# Mutational analysis of a minibinder against a streptococcal DUF4300 protein

The chosen site on this DUF4300 domain-containing protein from Streptococcus posed a problem of mixed chemistry. Aromatic and aliphatic side chains lay among charged, largely acidic loops, so a binder had to cover hydrophobic surface without stranding the polar groups beside it. All structures and all gains or losses in binding described here were computed, and none was checked by experiment.

Target sequence: MKNSVTIPKLEKNDQLLFLDNDAIDKGKVFDSQDKEEFDILFSRVPTEATTDVKVHAEKMETFFSQFQFNDKARMLSVVLHDNLDGEYLFVGHVGVLVPADDGFLFVEKLTFEEPYQAIKFASKEDCYKYLGTKYADYTGDGLAKPFIMDNDKWVKL

Starting design, a helical minibinder of 87 residues: MTVFEEFLEVIRELFKTPEFKKFSPEQQNMARNLMFDALEFFKRNGGDEKALEDYFDRVVDSFGDDGGYVRTVFRIFMSLLRELLSR

Co-folded model of the target and the binder:
């Protein structure tokens, strides 16, 4: 349910989304076929037992290459390595980055039971740093560090 | 071991329980996503157990009639977490 939205929870955030028509239009929700693709997109991806982020990032680039992403309303995702019941990669967090007149607007749902947040960034790189810092302490035995995908491309920090 | 590593260990123990293993693959995937979201909430709220329980109650309420398995997952998790923290 990472991209699901309940109407009552969005009403406080809808003003931000509606008041920036360019960001809302470029980050708009896809139709029902796109929602089915999103379900597949957020599936766990089998991976190797390694802490080498490059190995995992290449697998995610290959997995994401089967989808079509928007060149302007970009999906930014934080990929997590999970070894709790096998070795898997999954999208642990996601948001949409859209161009704005003087930078970028990043729209994210904080967690399942928290509202959407919109953050203005001067650059894509500032948004990458925000996401990297937010997940920097996700660690554990045998876990690779979290990494960021911009659409289907690994963001090498 | 950090508090967040402890949270992950409790998630691992949850996934080993017979109760969790009998849920459908779809229910198990949802529970995994919910537990990782809960970890992010827990971190942002300074590891506050009461805040976490309140968060879990809100998640269960959002599921409505379909929330039975979600409540079970959260109850088992909290029981395991309390046992770990009491040591």
């Amino acid at each position: 349910m990472k991209n699901s939205v309940t109407i009552p929870k969005l009403e406080k955030n809808d003003q931000l989304l509606f008041l920036d028509n360019d960001a809302i239009d470029k980050g708009k929700v896809f139709d029902s076929q796109d929602k089915e693709e999103f379900d597949i997109l957020f599936s766990r991806v089998p991976t190797e037992a390694t802490t080498d982020v490059k190995v995992h990032a290449e697998k995610m680039e290959t997995f994401f290459s089967q989808f079509q992403f928007n060149d302007k309303a970009r999906m930014l995702s934080v990929v997590l390595h999970d070894n709790l019941d096998g070795e898997y990669l999954f999208v642990g967090h996601v948001g949409v980055l859209v161009p704005a007149d003087d930078g970028f607007l990043f729209v994210e749902k904080l967690t399942f039971e928290e509202p959407y947040q919109a953050i203005k960034f001067a650059s894509k790189e500032d948004c990458y740093k925000y996401l990297g810092t937010k997940y920097a302490d996700y660690t554990g035995d045998g876990l690779a560090k979290p990494f960021i995908m911009d659409n289907d491309k690994w963001v090498k920090l | 071991m950090t508090v967040f590593e402890e949270f992950l260990e409790v998630i691992r123990e949850l996934f080993k329980t017979p109760e969790f293993k009998k849920f459908s693959p779809e229910q198990q995937n949802m529970a995994r996503n919910l537990m990782f979201d809960a970890l992010e909430f827990f971190k942002r709220n300074g590891g506050d157990e009461k805040a976490l329980e309140d968060y879990f109650d809100r998640v269960v309420d959002s599921f409505g009639d379909d929330g039975g398995y979600v409540r079970t997952v959260f109850r088992i998790f909290m029981s395991l977490l309390r046992e770990l923290l009491s040591r």

Each mutant was made from, and compared with, the best design so far, called the parent.

## R12L and V59H

Binder R12, in helix 1, hydrogen-bonded to target N83 and lay against L84, while binder V59, in helix 4, touched target F112 and E113. Together, R12L and V59H were predicted to be harmful and were discarded. No reliable complex emerged. A polar imidazole may have suited the F112 contact poorly, but the mutations were not tested separately.

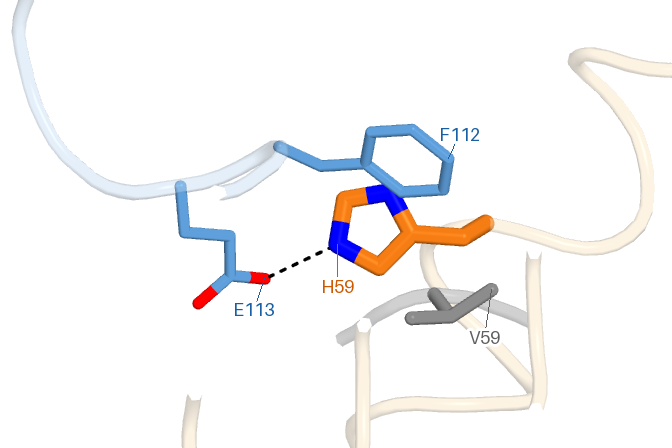
Binder V59H beside target F112 and E113, with the old side chain gray, the new one orange and target residues blue. These views use one predicted model apiece and draw its polar contacts as dashes; the text follows the consensus of the predictions, so the two can differ.

## E83A

Binder E83, in helix 5, had no persistent contact with the target. E83A was predicted to be harmless but brought no gain, so the parent stayed. Alanine likewise made no steady contact, as expected outside the interface.

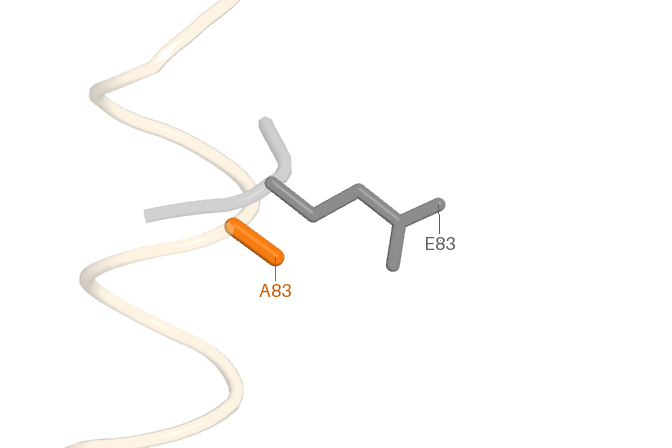
Binder E83A, with no target residue near enough to draw.

## L34Y

In helix 3, binder L34 rested on target F112. L34Y was predicted to be tolerated, without displacing the parent. Tyrosine kept the contact, and its ring and hydroxyl apparently added little.

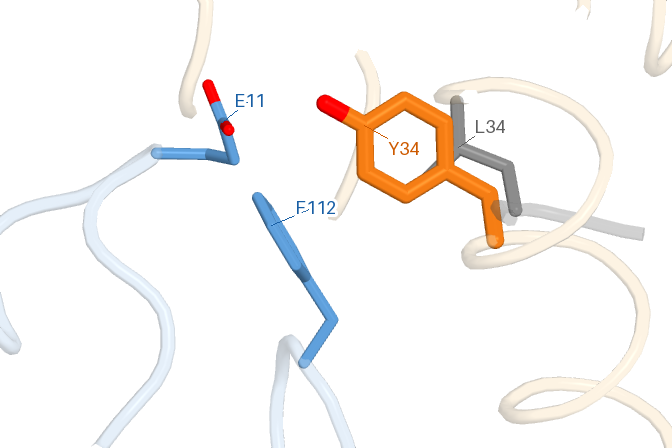
Binder L34Y with target E11 and F112.

## F36R

Binder F36, also in helix 3, packed against target F90 and Y138. F36R was predicted to be severely damaging and was dropped. The mutant could not be placed confidently on the target, probably because a flexible, charged side chain was a poor substitute for a ring among aromatic neighbours.

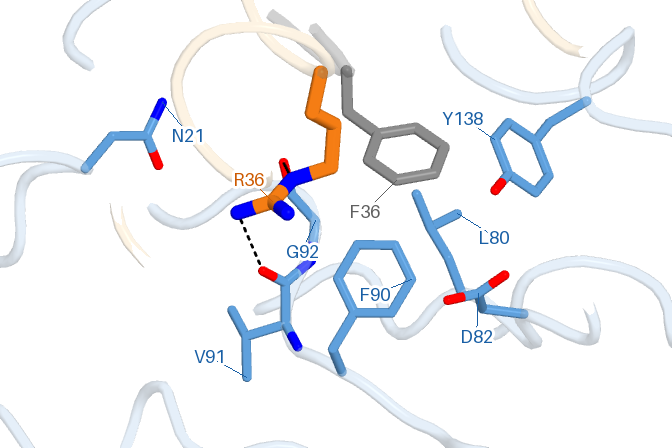
Binder F36R amid target residues including L80, D82, F90 and Y138.

## F36Y

The same ring, in contact with target F90 and Y138, next received a hydroxyl. F36Y was predicted to be advantageous, and this mutant became the parent. Tyrosine kept both contacts and reached target L80, while binder E40 gained a hydrogen bond to target Y138. It seemed to preserve the aromatic packing while filling the site more completely.

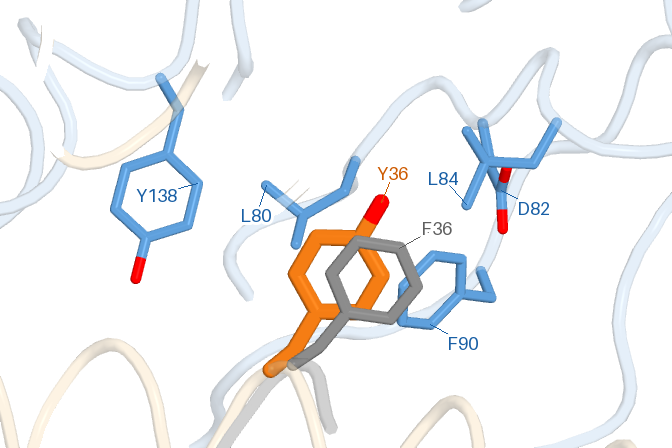
Binder F36Y with target L80, D82, L84, F90 and Y138.

## F63V

Binder F63, in helix 4, lay against target F112. Shrinking it to valine was predicted to be harmful, and phenylalanine was retained. V63 still touched F112, so the cost may have come from lost bulk or from valine's weaker preference for helices.

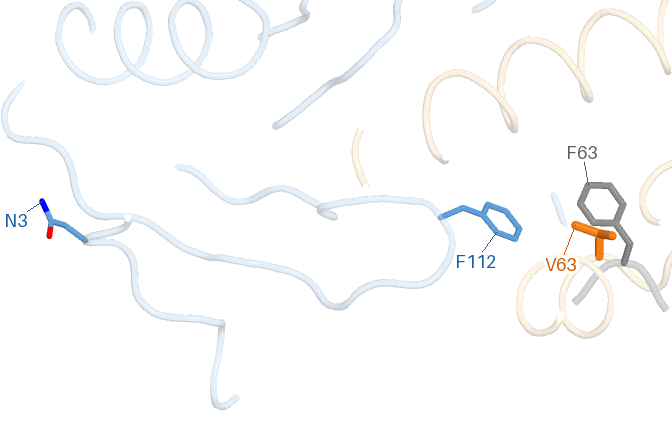
Binder F63V with target N3 and F112.

## R12V and F63P

Binder R12 now touched target L84, and binder F63 still met target F112. The combination of R12V and F63P was predicted to be highly damaging and was rejected. No credible bound structure resulted. Proline, which lacks a backbone amide hydrogen, may have disrupted helix 4, although valine could have contributed.

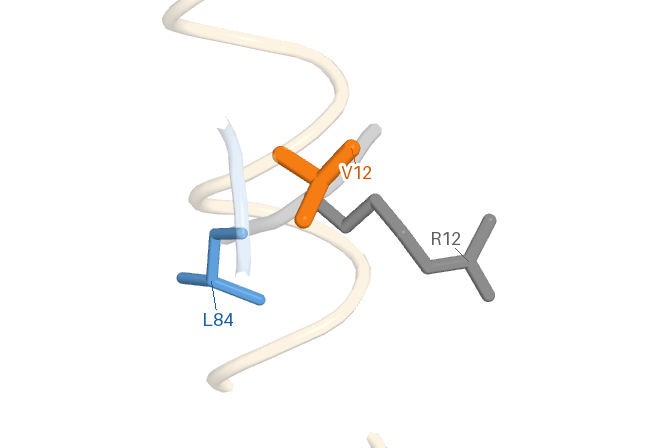
Binder R12V next to target L84.

## L8Q and Y55H

Binder L8, in helix 1, contacted target L84. Binder Y55, in helix 4, packed against target T111 and E113 and hydrogen-bonded to T111 and the F112 backbone. L8Q with Y55H was predicted to be helpful, and both were carried forward.

Q8 stayed on L84, whereas H55 only grazed T111 and E113. Binder D37 gained packing against target F112, and binder E40 moved its hydrogen bond from target Y138 to Y135. Helix 3 may have settled differently, but the contacts did not clearly explain the gain.

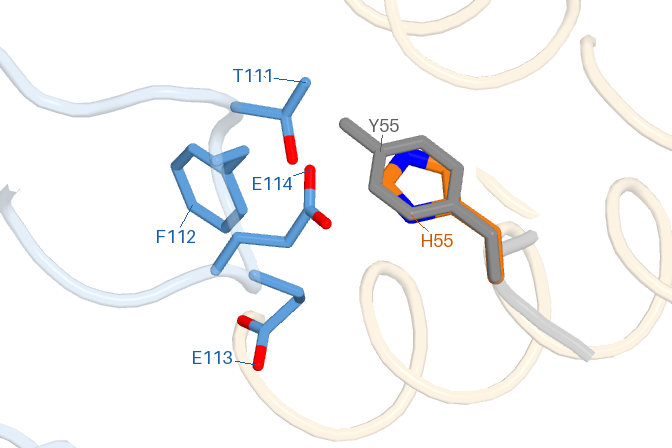
Binder Y55H alongside target T111, F112, E113 and E114.

## R32N and K43Q

In helix 3, binder R32 formed a salt bridge with target D85 while lying against the like-charged target R44. Binder K43 paired with target D137 and touched Y138. R32N with K43Q was predicted to be damaging, leaving the parent unchanged.

N32 still touched target R44, Q43 hydrogen-bonded to target Y138, and binder N29 and N33 gained hydrogen bonds to target R44 and the F42 backbone, respectively. These apparently failed to offset the lost salt bridges, though the two losses need not have mattered equally.

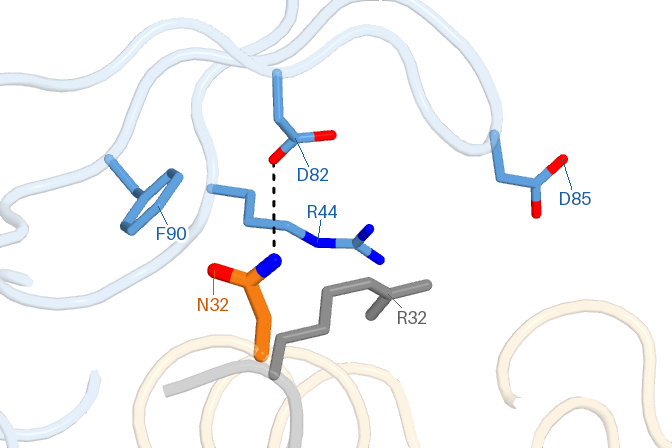
Binder R32N with target R44, D82, D85 and F90.

## Q8E and E40Y

Binder Q8 rested on target L84, and binder E40, in helix 3, packed against and hydrogen-bonded to target Y135. Q8E and E40Y were jointly predicted to be very harmful, and neither was kept.

Y40 engaged target T111 and K134, while E8 left L84 and merely brushed target D137, Y138 and T139. Binder F41 gained target T111, but binder F4 and I11 lost target L143 and L84. Helix 1 seemed to have been dislodged, perhaps by the added charge or the bulkier ring.

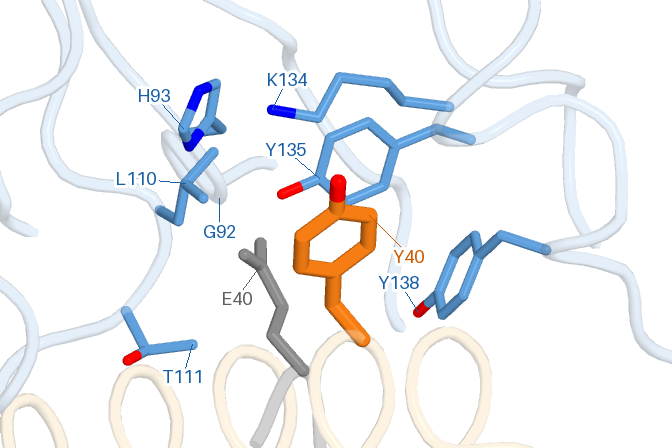
Binder E40Y among target residues including T111, K134, Y135 and Y138.

## R12Q and D37N

Binder R12 lay on target L84. Binder D37, in helix 3, packed against target T111 and F112 and hydrogen-bonded to the F112 backbone. R12Q with D37N was predicted to be severely damaging and was set aside. The binding mode became uncertain. A carboxylate accepts a backbone hydrogen bond more strongly than an amide does, which could implicate D37N, but it was never tested alone.

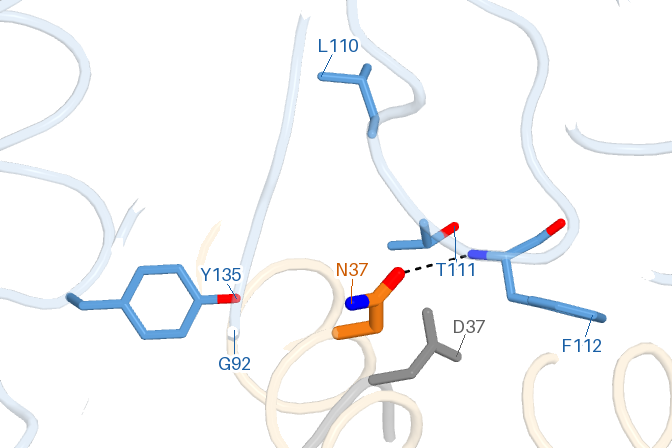
Binder D37N near target L110, T111, F112 and Y135.

## F63Y

Binder F63, still against target F112, was changed to tyrosine. This was predicted to be tolerated, and the parent was retained. Y63 made only faint contact with F112. Considered with F63V, this suggested that a large ring mattered more than close target contact, possibly by supporting the binder's own packing.

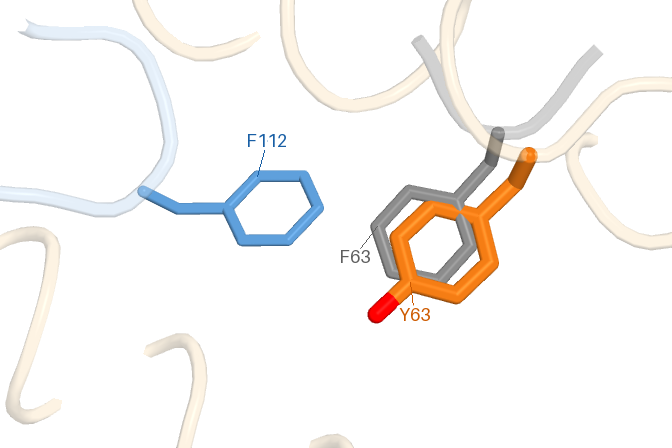
Binder F63Y beside target F112.

## K43E

K43E reversed the charge of the binder lysine that paired with target D137 and touched Y138. The reversal was predicted to be harmless, though no improvement, and lysine stayed. E43 packed against and hydrogen-bonded to Y138, which binder E40 now also touched. The salt bridge therefore appeared replaceable, hinting that R32N had been the costlier half of the earlier pair.

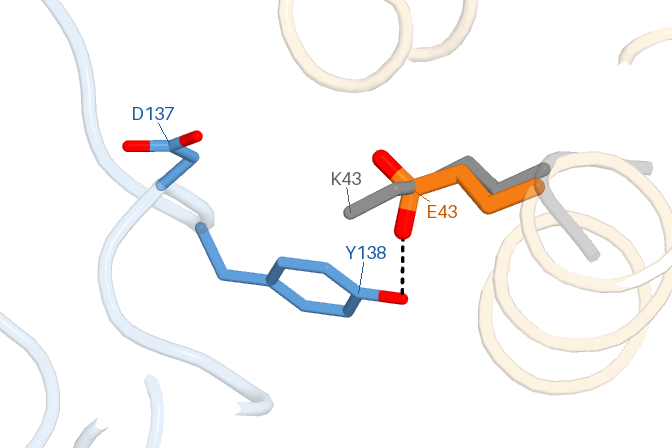
Binder K43E with target D137 and Y138.

## F15Y

Binder F15, in helix 1, covered target L84 and D85. F15Y was predicted to be advantageous and gave the next parent. Tyrosine kept both contacts, while binder Y36 lost target L80. A hydroxyl may have suited this acidic loop, but no new contact accounted for the gain.

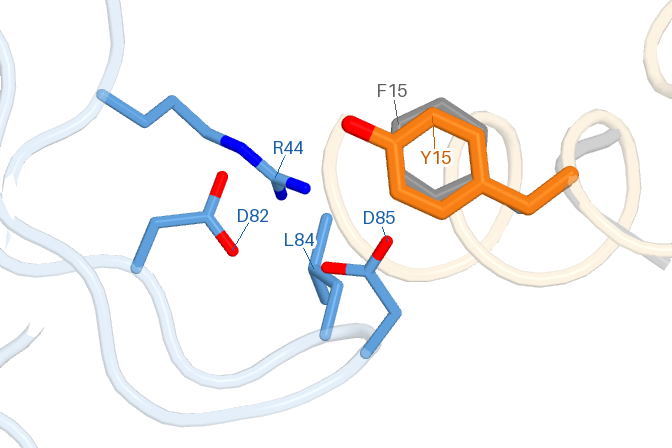
Binder F15Y with target R44, D82, L84 and D85.

## N33H and E40Q

Binder N33, in helix 3, scarcely reached target F42, F90 and V91, and binder E40 remained packed against and hydrogen-bonded to target Y135. N33H with E40Q was predicted to be helpful, and the pair was adopted.

H33 packed against target F42 and F90 and hydrogen-bonded to the backbones of F42 and V91. Q40 lay against target K134, Y135 and Y138, hydrogen-bonding to Y138 and the K134 backbone. Binder Y15 gained a hydrogen bond to target D82, which binder Y36 now touched. Both new side chains could donate and accept hydrogen bonds, which plausibly suited the accessible backbone, but their contributions could not be separated.

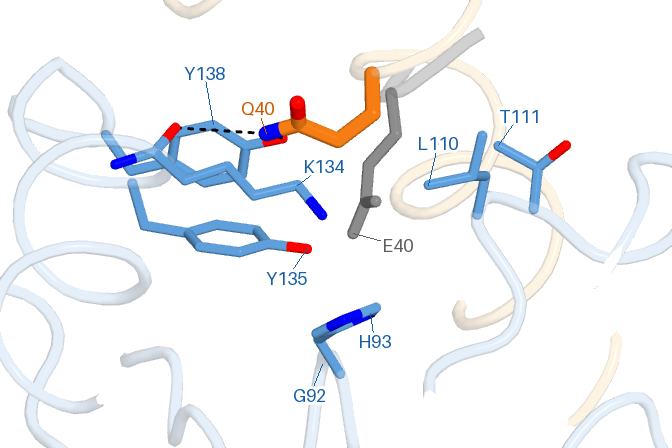
Binder E40Q among target residues including K134, Y135 and Y138.

## R12L and S62K

Binder R12 touched target L84, and binder S62, in helix 4, hydrogen-bonded to target E113. R12L with S62K was predicted to be advantageous, and both were kept.

L12 maintained the L84 contact, and K62 lay along target F112 and E113 despite the nearby positive charge of target K109. Binder K43 gained a hydrogen bond to the target K134 backbone, while the bond from binder Y15 to target D82 disappeared, amid other shifts in packing. Added nonpolar contact may have helped. Leucine's acceptance here also cast suspicion on V59H in the first mutant, although the parent had since changed.

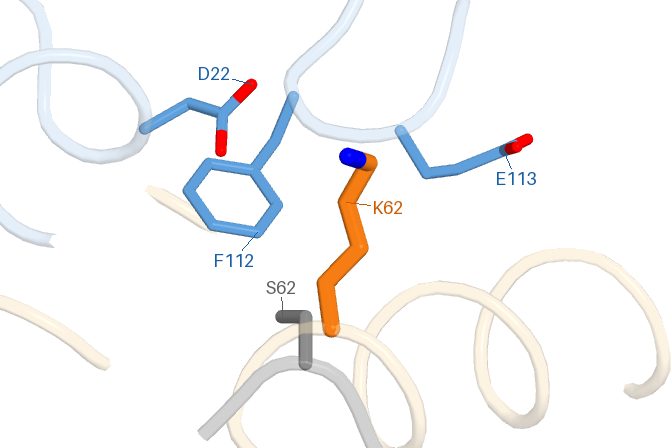
Binder S62K with target D22, F112 and E113.

## What the target asked of a binder

The best design carried L8Q, R12L, F15Y, N33H, F36Y, E40Q, Y55H and S62K. It was predicted to bind far better than the starting design, with a confidently modelled interface.

Final sequence: MTVFEEFQEVILELYKTPEFKKFSPEQQNMARHLMYDALQFFKRNGGDEKALEDHFDRVVDKFGDDGGYVRTVFRIFMSLLRELLSR

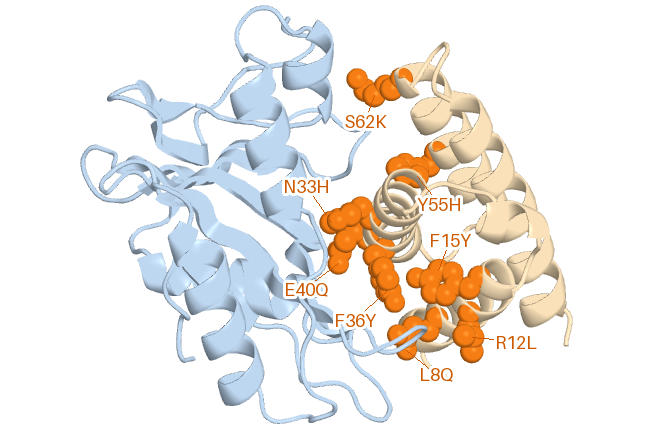
The final complex, with the target pale blue, the binder pale orange and side chains that differ from the start shown as orange spheres.

Helix 3 carried the centre of the interface. The clearest predicted preference was for tyrosine at binder position 36, which packed against target F90 and Y138 and finally hydrogen-bonded to D82. Around it, the predictions favored binder H33 and Q40 as a pair, with D37 retained, all hydrogen-bonding to target backbone.

On one flank, they favored covering target L84 with binder Q8, I11, L12 and Y15. On the other, they favored surrounding target F112 with leucine or tyrosine at binder position 34, valine at 59, lysine at 62 and an aromatic ring at 63. Binder R44 and R58 formed salt bridges with target E114 and E113, respectively, but were never varied, and position 43 accepted either charge.

The predictions argued against arginine at binder position 36 and valine at 63. Binder mutations Q8E, R32N, D37N, E40Y, V59H and F63P also warranted caution, although each was unfavorable only as part of a pair.